User: The target is a CRISPR-associated protein from Bacteroidales.

Target sequence: MPDNHMFINLSNHPSSKWTESQIKAAEQYGEIVDMQFPNVDPAGDTTYIDDLANEYAQKVNYITNGTPSVVHIMGEMTLTFAIIIKLQKMNFNCVCSTTERIVEDLDNGEKKVLFNFVKFRNYAKM

Starting nanobody, numbered sequentially along the chain: QVQLVETGGGLVQPGGSLRLSCTASGFTFEKLAYTWYRQAPGKQRELVAVIASKPDRTNYTDSVRGRFTISRDNTKNMVYLQMNSLKPEDTAVYYCNVDPVNSWGQGTQVTVSS

Backbone model:
């Protein structure tokens, strides 16, 4: 792993809450930088989404400043897709987290649902 | 959720300096990137400076490069913007932010009178 690479976490799951395995997997790509994914106005139209996507793609570009980087992105589907399109045109590789759903039975008869990180998976390229 | 409070604005003559401070509270992480934005009356908000998880990973919009310096102190949960060689066009409300859609504070007014 080259010393000057970044892993941009554009999501609302900050890396401080990640398991050790997820942290280690991300660090194979580069130094982790967290970016918050916005709350998307459900009343916004496609122009609203495109404007936001431009803003966030620009922010990624400014933060990375030419440093080789992978972008982990997860959030509201229409904005996520729009950002991925713009980032891929800028030659960023985009990935998401995959998880395994685990159900545990609790002593009181209730069920606990856990989502365990498995791997980072590339989004399809355009 | 991160709460950010901006301070340090004021009235200054052209060529002067100000240091803005951003106090982060609530859920803050040393890996979180911070951005300074500014908005002049009647204009759209613009990105000024960014700082990533490491203090030497910074970038600036062209109009402020060489004059402004963004920095961070994770032990104090502080982000700073040192503004030198101020110009009347730097007059704006300045915001420290991590989520430009939803989480804006009150900002801090910088006025450069000519």
């Amino acid at each position: 792993m080259p010393d000057n690479h970044m892993f941009i976490n554009l999501s609302n799951h900050p890396s401080s809450k990640w398991t050790e395995s997820q942290i280690k997997a991300a660090e194979q790509y580069g130094e982790i930088v967290d970016m918050q994914f916005p709350n998307v106005d459900p009343a916004g139209d496609t122009t609203y989404i495109d404007d936001l996507a431009n803003e966030y793609a620009q922010k990624v570009n400014y933060i990375t400043n030419g440093t080789p980087s992978v972008v982990h992105i997860m959030g509201e589907m229409t904005l996520t897709f729009a950002i991925i399109i713009k980032l891929q045109k800028m030659n960023f590789n985009c990935v998401c987290s995959t998880t395994e759903r685990i159900v545990e039975d609790l002593d009181n008869g209730e069920k606990k649902v856990l989502f365990n990180f498995v791997k980072f998976r590339n989004y399809a390229k355009m | 959720q991160v709460q950010l409070v901006e301070t340090g604005g004021g009235l200054v003559q052209p060529g002067g300096s100000l240091r803005l401070s951003c106090t982060a509270s609530g859920f803050t992480f040393e890996k979180l990137a911070y951005t300074w934005y500014r908005q002049a009356p009647g204009k759209q908000r613009e990105l000024v400076a960014v700082i990533a998880s490491k203090p030497d990973r910074t970038n600036y919009t062209d109009s402020v490069r060489g004059r402004f310096t963004i920095s961070r102190d994770n032990t104090k949960n502080m982000v700073y913007l040192q503004m030198n060689s101020l110009k009347p066009e730097d007059t704006a409300v300045y915001y420290c932010n991590v989520d430009p859609v939803n989480s804006w504070g009150q900002g801090t007014q910088v006025t450069v009178s000519s």

Model: Every structure and outcome here comes from computation rather than measurement.

User: Is mutating the binder's tyrosine 34 to alanine favourable or unfavourable for predicted binding?

Model: Unfavourable, by prediction. Tyr34, in CDR1, has no consistent contact with the target, yet the mutant cannot be placed reliably on it. The ring may support the loop in this design, but the contacts offer no explanation.

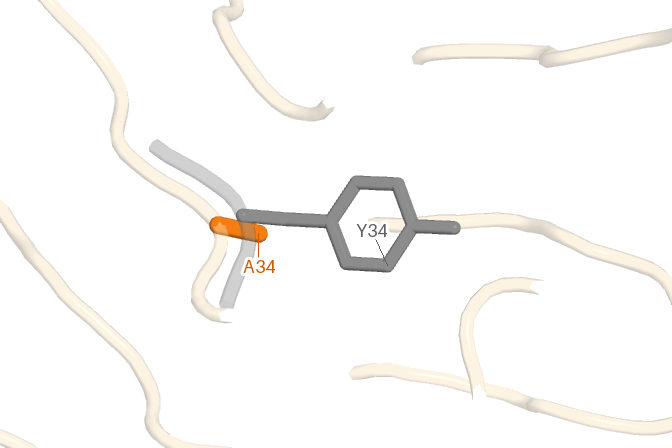
Tyrosine 34 to alanine, with the old side chain gray and the new one orange; target residues, blue in close-ups, are too distant to appear here. Dashes in these pictures mark polar contacts in a single prediction; only those that persist from model to model count as bonds in the text.

User: I only have budget for mutants predicted to improve binding. Does leucine 32 to serine, threonine 35 to alanine and valine 98 to aspartate qualify?

Model: It doesn't; predicted binding falls sharply, and no dependable pose remains. Originally, the binder's Leu32 rests against target Asp34, Thr35 grazes target Lys59, and the backbone of Val98 hydrogen-bonds to that lysine. No single mutation can be blamed.

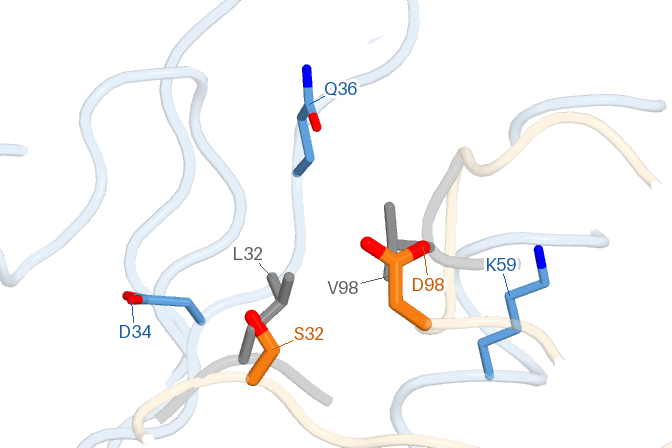
Valine 98 to aspartate and leucine 32 to serine, with target Asp34, Gln36 and Lys59.

User: Relative to the working design, would phenylalanine 29 to isoleucine, lysine 31 to serine and proline 100 to alanine be expected to raise or lower binding?

Model: Lower it greatly, most likely. All three original residues touch the target: Phe29 meets its Pro14 and Ser16, Lys31 its Ile32 and Asp34, and Pro100 its Glu55 and Tyr56. Shrinking them together may remove too much packing, and the mutant's placement becomes uncertain.

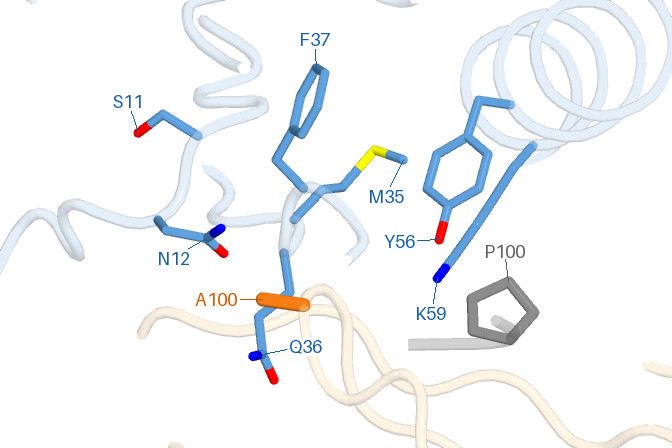
Proline 100 to alanine, laid onto the earlier pose, with target residues including Gln36, Tyr56 and Lys59.

User: Is asparagine 102 to glycine favourable or unfavourable?

Model: Neither; it looks neutral in the prediction. Asn102, in CDR3, hydrogen-bonds to the backbone of target Asn39, while glycine makes no lasting contact. That bond seems dispensable. The working design keeps its asparagine.

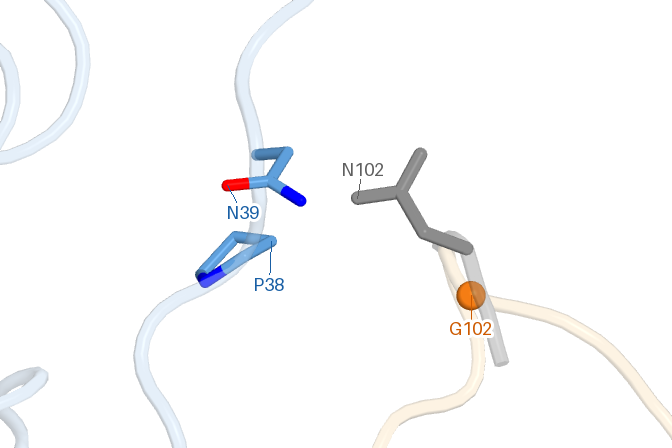
Asparagine 102 to glycine, beside target Pro38 and Asn39.

User: Does glutamate 30 to serine qualify as an improvement?

Model: It doesn't; predicted binding goes down, and the pose becomes unreliable. Glu30, in CDR1, has no stable partner on the target, so direct contacts don't account for the loss.

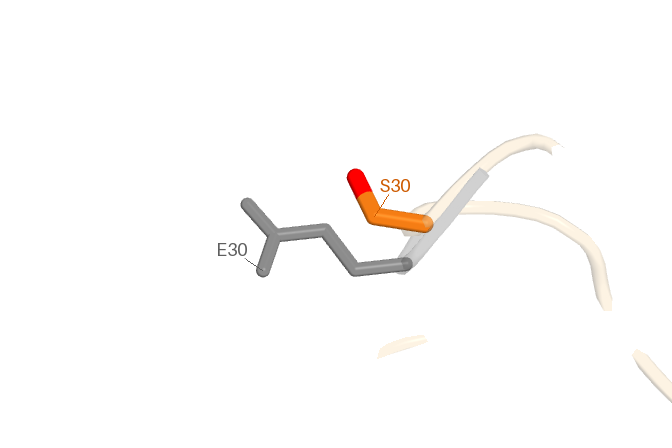
Glutamate 30 to serine, with no target residue close enough to draw.

User: Is valine 101 to leucine predicted to raise or lower binding?

Model: It is expected to lower it substantially. Val101, in CDR3, nestles against target Pro38 and Leu52. Leucine is also hydrophobic but longer and differently branched, so it may not fit there; no convincing complex emerges.

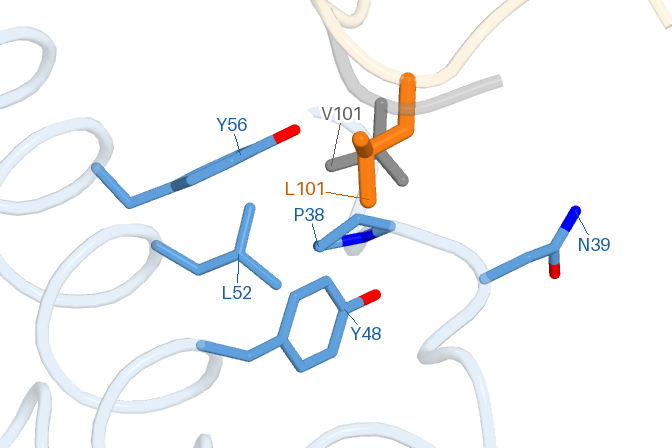
Valine 101 to leucine, among target Pro38, Asn39, Tyr48, Leu52 and Tyr56.

User: State whether phenylalanine 29 to isoleucine, proline 55 to glycine and valine 101 to proline are favourable together.

Model: Strongly unfavourable, as modelled, with no trustworthy pose. Two packing residues change: Phe29, against target Pro14 and Ser16, and Val101, against target Pro38 and Leu52. The binder's Pro55 has no regular contact, though glycine could loosen CDR2. Their effects can't be separated.

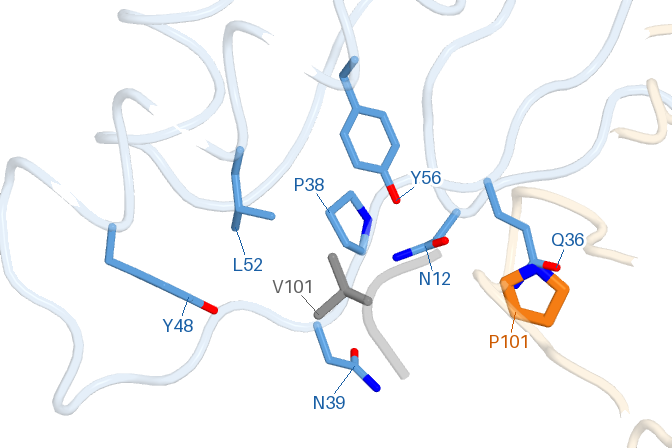
Valine 101 to proline, laid onto the earlier pose, with target residues including Pro38, Leu52 and Tyr56.

User: Is asparagine 102 to aspartate worth my budget?

Model: No; computed binding drops steeply, and the binder finds no clear position. Glycine gives up the bond to target Asn39 harmlessly, so the likelier problem is the added negative charge, which may sit poorly by that backbone.

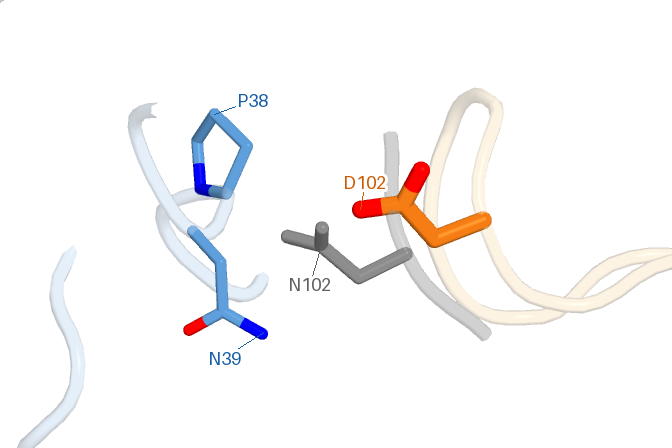
Asparagine 102 to aspartate, beside target Pro38 and Asn39.

User: Would leucine 32 to threonine, valine 98 to arginine and asparagine 102 to glutamine be expected to raise or lower binding?

Model: Lower it a great deal, by prediction, leaving the pose unresolved. The original residues contact target Asp34, Lys59 and Asn39, respectively. Arginine would bring bulk and positive charge near that lysine, although it isn't tested alone. The working design is still the starting sequence.

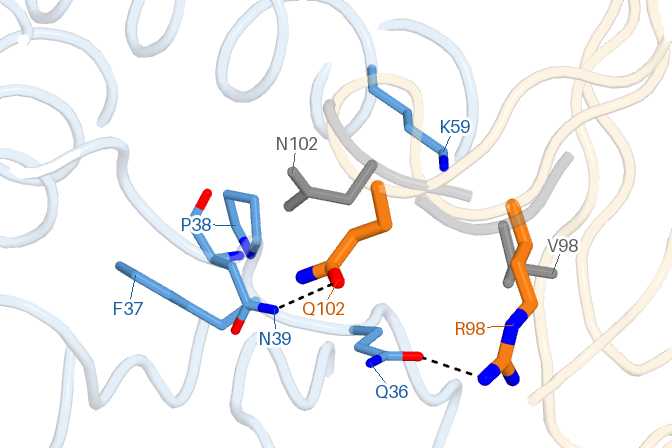
Asparagine 102 to glutamine and valine 98 to arginine, with target residues including Gln36, Asn39 and Lys59.

User: Are glutamate 30 to serine, alanine 33 to leucine and valine 101 to proline favourable or unfavourable together?

Model: Favourable, by prediction, and this becomes the working design. In CDR1, Ala33 touches target Ile63 and shares a backbone hydrogen bond with target Asp34. Leucine instead reaches target Met35, Lys59 and Ile63, plausibly covering more nonpolar surface. Pro101 gives up valine's packing and only brushes target Gln36, while Ser30 stays out of contact.

The pose also shifts. Framework Tyr37 meets target Glu55, and framework Gln44 hydrogen-bonds to target Asp51. The binder's Lys31 trades target Ile32 and Asp34 for a salt bridge with target Glu31. This rearrangement may explain why two mutations from losing mutants are now tolerated, but no one change earns the credit.

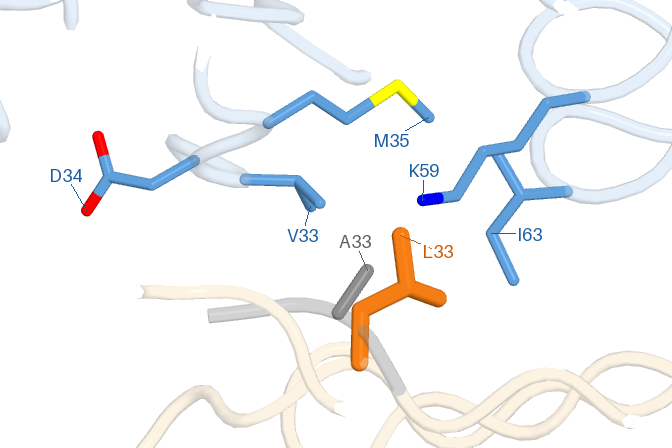
Alanine 33 to leucine, with target Val33, Asp34, Met35, Lys59 and Ile63.

User: Does leucine 32 to serine with tyrosine 34 to alanine qualify for the budget?

Model: It qualifies; predicted binding goes up, and both are kept. Neither position holds a target contact before or after. Between them, Leu33 moves from target Lys59 to target Val33, and the binder's Lys54 replaces its Lys31 in the bridge to target Glu31. Smaller neighbours may let CDR1 settle differently. Alanine 34 hurts the starting design, so context seems to matter.

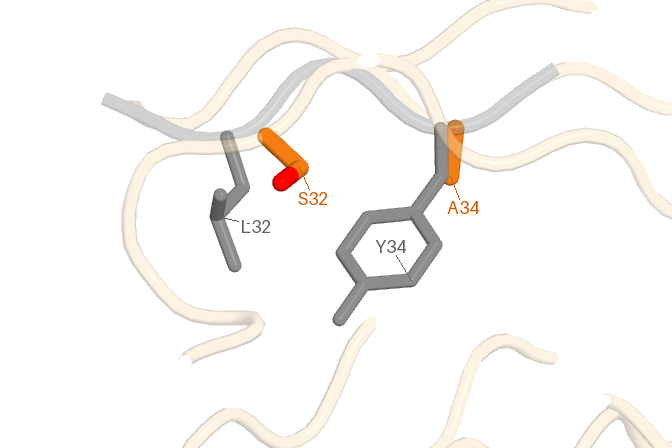
Leucine 32 to serine and tyrosine 34 to alanine, with no target residue near enough to show.

User: Would aspartate 99 to alanine raise or lower predicted binding?

Model: Lower it severely, most likely. Asp99, in CDR3, forms a salt bridge with target Lys59, hydrogen-bonds to the backbone of target Gln36 and lies against target Met35. Alanine merely skims target Asp34 and Gln36. The carboxylate appears to be an anchor, and new framework contacts don't compensate for its loss.

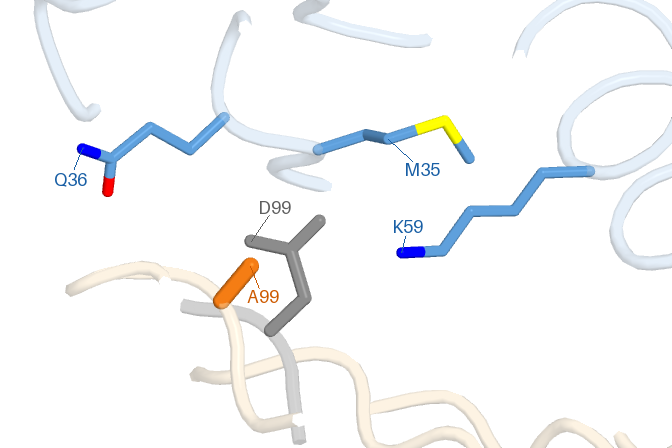
Aspartate 99 to alanine, with target Met35, Gln36 and Lys59.

User: Is leucine 33 to histidine with arginine 57 to tyrosine favourable or unfavourable?

Model: Unfavourable, as computed. His33 hydrogen-bonds to target Lys59 but loses leucine's contact with target Val33. In CDR2, Tyr57 keeps arginine's contact with target Met6 and adds hydrogen bonds to target Ile63, Thr64 and Thr67. Extra bonds may not repay the cost of taking polar groups out of water, though either mutation could be responsible.

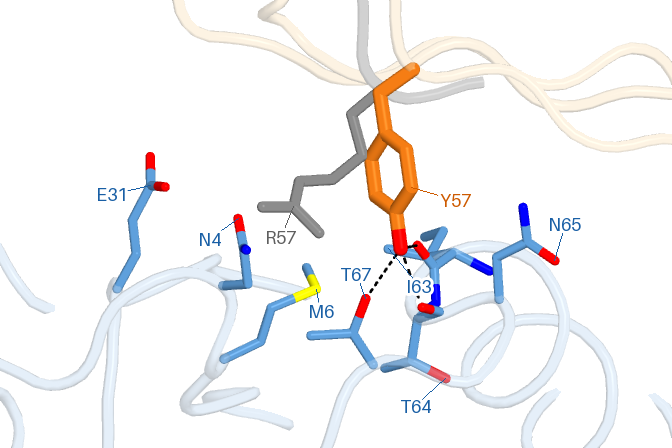
Arginine 57 to tyrosine, with target residues including Met6, Ile63, Thr64 and Thr67.

User: Do leucine 33 to isoleucine, isoleucine 51 to tyrosine and threonine 58 to tyrosine make the cut together?

Model: They don't; predicted binding is flat, so none is kept. Ile33 sits against target Val33 and Met35, preserving a hydrophobic contact. The two CDR2 tyrosines only graze target Ile63 and Asn65, as the residues they replace do, so their bulk seems to add little.

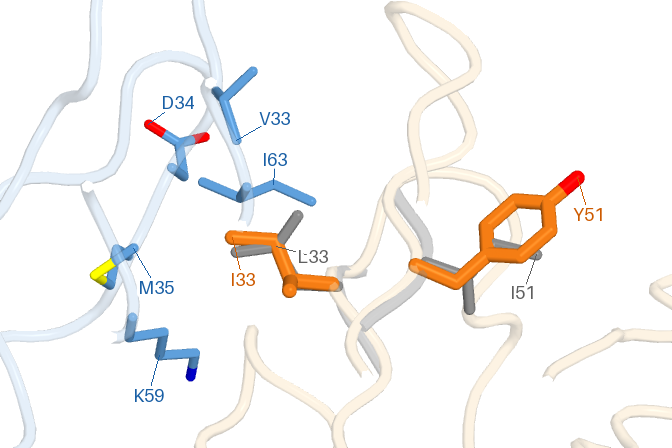
Leucine 33 to isoleucine and isoleucine 51 to tyrosine, with target residues including Val33, Met35 and Ile63.

User: Is alanine 52 to aspartate expected to raise or lower binding?

Model: Raise it, most likely, and it joins the working design. Ala52, in CDR2, leans on target Ile63, whereas aspartate hardly reaches it. The gains appear in CDR3, where Pro101 and Asn102 form new hydrogen bonds with target Gln36. The benefit looks indirect, and the contacts don't show how it arises.

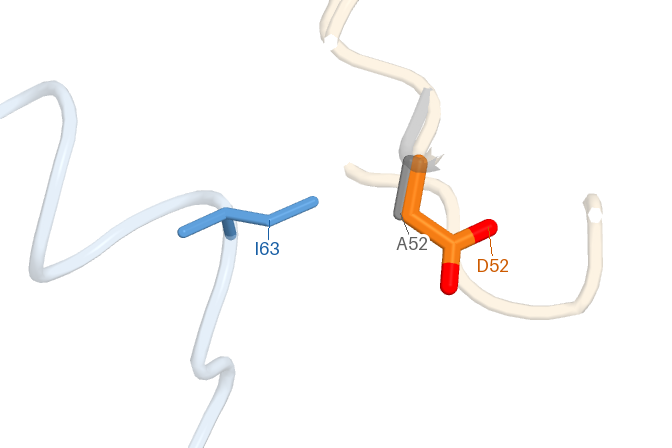
Alanine 52 to aspartate, beside target Ile63.

User: State whether proline 100 to alanine is favourable or unfavourable.

Model: Unfavourable, in the prediction. Pro100 now rests on target Asp34, and alanine loses that contact. Hydrogen bonds from binder Gln44 to target Asp51 and from binder Arg57 to target Asn4 also disappear. Proline's rigid ring may both supply packing and hold CDR3 in shape.

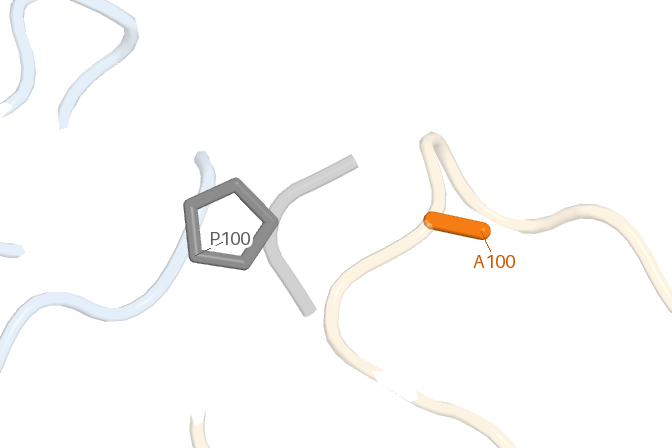
Proline 100 to alanine, with the old binder laid onto the new pose and no target residue close enough to draw.

User: Does threonine 28 to aspartate with proline 100 to alanine qualify?

Model: It doesn't; modelled binding goes down. Position 28, in CDR1, stays clear of the target either way. Ala100 loses target Asp34 and just brushes target Gln36, while Pro101 loses its backbone bond to that glutamine. The salt bridge from framework Arg45 to target Glu55 also breaks. Removing the proline could be enough to explain this.

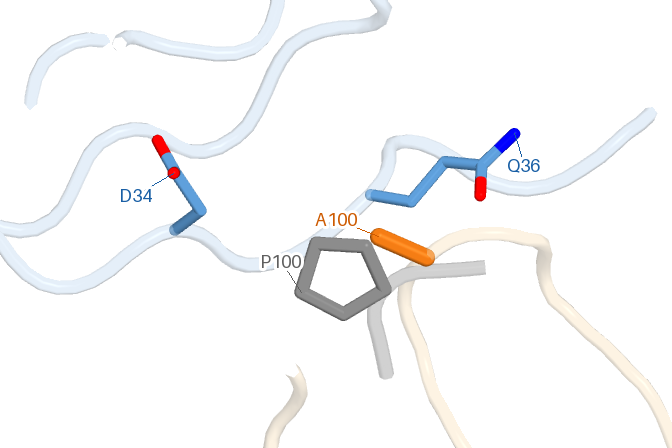
Proline 100 to alanine, with target Asp34 and Gln36.

User: Would aspartate 99 to histidine raise or lower computed binding?

Model: Expect it to fall a long way. Histidine hydrogen-bonds to target Gln36, Tyr56 and Lys59, but the salt bridge is gone. Nearby, Pro100 leaves target Asp34, and Pro101 and Asn102 lose their bonds to target Gln36. Together with the alanine result, this suggests that the position needs a compact, negative side chain.

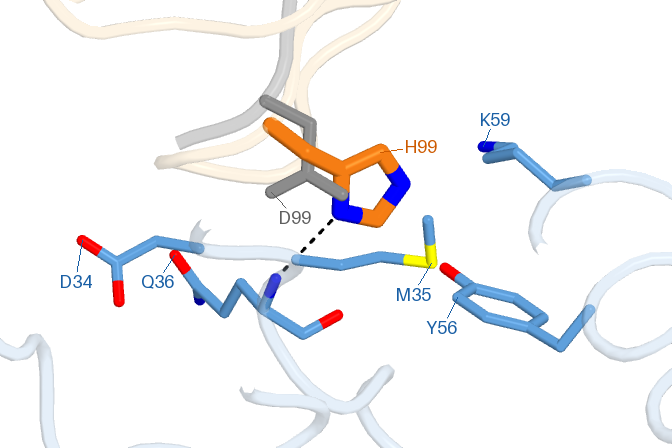
Aspartate 99 to histidine, with target Asp34, Met35, Gln36, Tyr56 and Lys59.

User: Is aspartate 52 to alanine with asparagine 97 to aspartate favourable or unfavourable?

Model: Very unfavourable, by prediction. Ala52 regains its packing against target Ile63, and the CDR3 bonds to target Gln36 that accompany Asp52 vanish. Asp97 turns asparagine's hydrogen bond with target Lys59 into a salt bridge. The loss exceeds the earlier gain at position 52, hinting that a second acid near the binder's Asp99 is also costly.

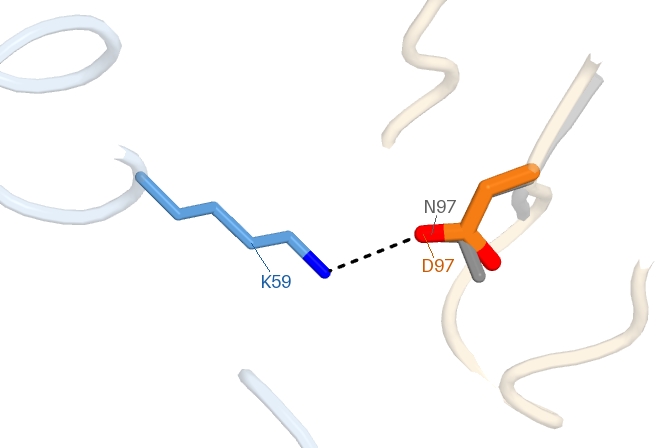
Asparagine 97 to aspartate, beside target Lys59.

User: Which design comes out best overall?

Model: The working design, which is predicted to bind far better than the start. It carries glutamate 30 to serine, leucine 32 to serine, alanine 33 to leucine, tyrosine 34 to alanine, alanine 52 to aspartate and valine 101 to proline, and its interface is modelled with confidence.

Its sequence: QVQLVETGGGLVQPGGSLRLSCTASGFTFSKSLATWYRQAPGKQRELVAVIDSKPDRTNYTDSVRGRFTISRDNTKNMVYLQMNSLKPEDTAVYYCNVDPPNSWGQGTQVTVSS

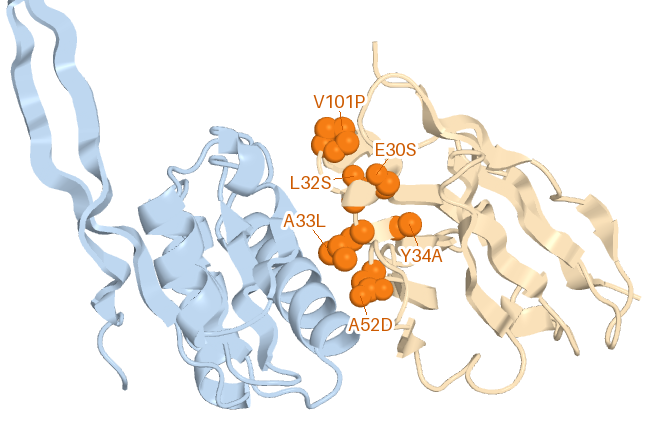
The whole final complex, with the target pale blue, the binder pale orange and side chains that differ from the start as orange spheres.

User: What does this target want from a binder?

Model: The predictions favour a CDR3 anchored on target Lys59 and Gln36. That means aspartate at binder position 99, proline at 100 and probably a neutral asparagine at 97, with Pro101 and Asn102 adding hydrogen bonds. At binder position 33, they favour an aliphatic side chain, leucine or perhaps isoleucine, against the patch formed by target Val33, Met35 and Ile63. In this pose, small residues at binder positions 32 and 34, taken together, and aspartate at 52 seem to help indirectly.

Around that core, binder Tyr37, Gln44 and Arg45 meet the target's acidic Asp51 and Glu55, binder Leu47, Val50 and Asn59 gather around target Tyr62, and binder Lys54 pairs with target Glu31, though none of these is tested by mutation.

The predictions argue against replacing the binder's Asp99 or Pro100 and, less certainly, against adding acids to CDR3 or pairing histidine at 33 with tyrosine at 57. A new hydrogen bond or salt bridge is not in itself a sign of better predicted binding.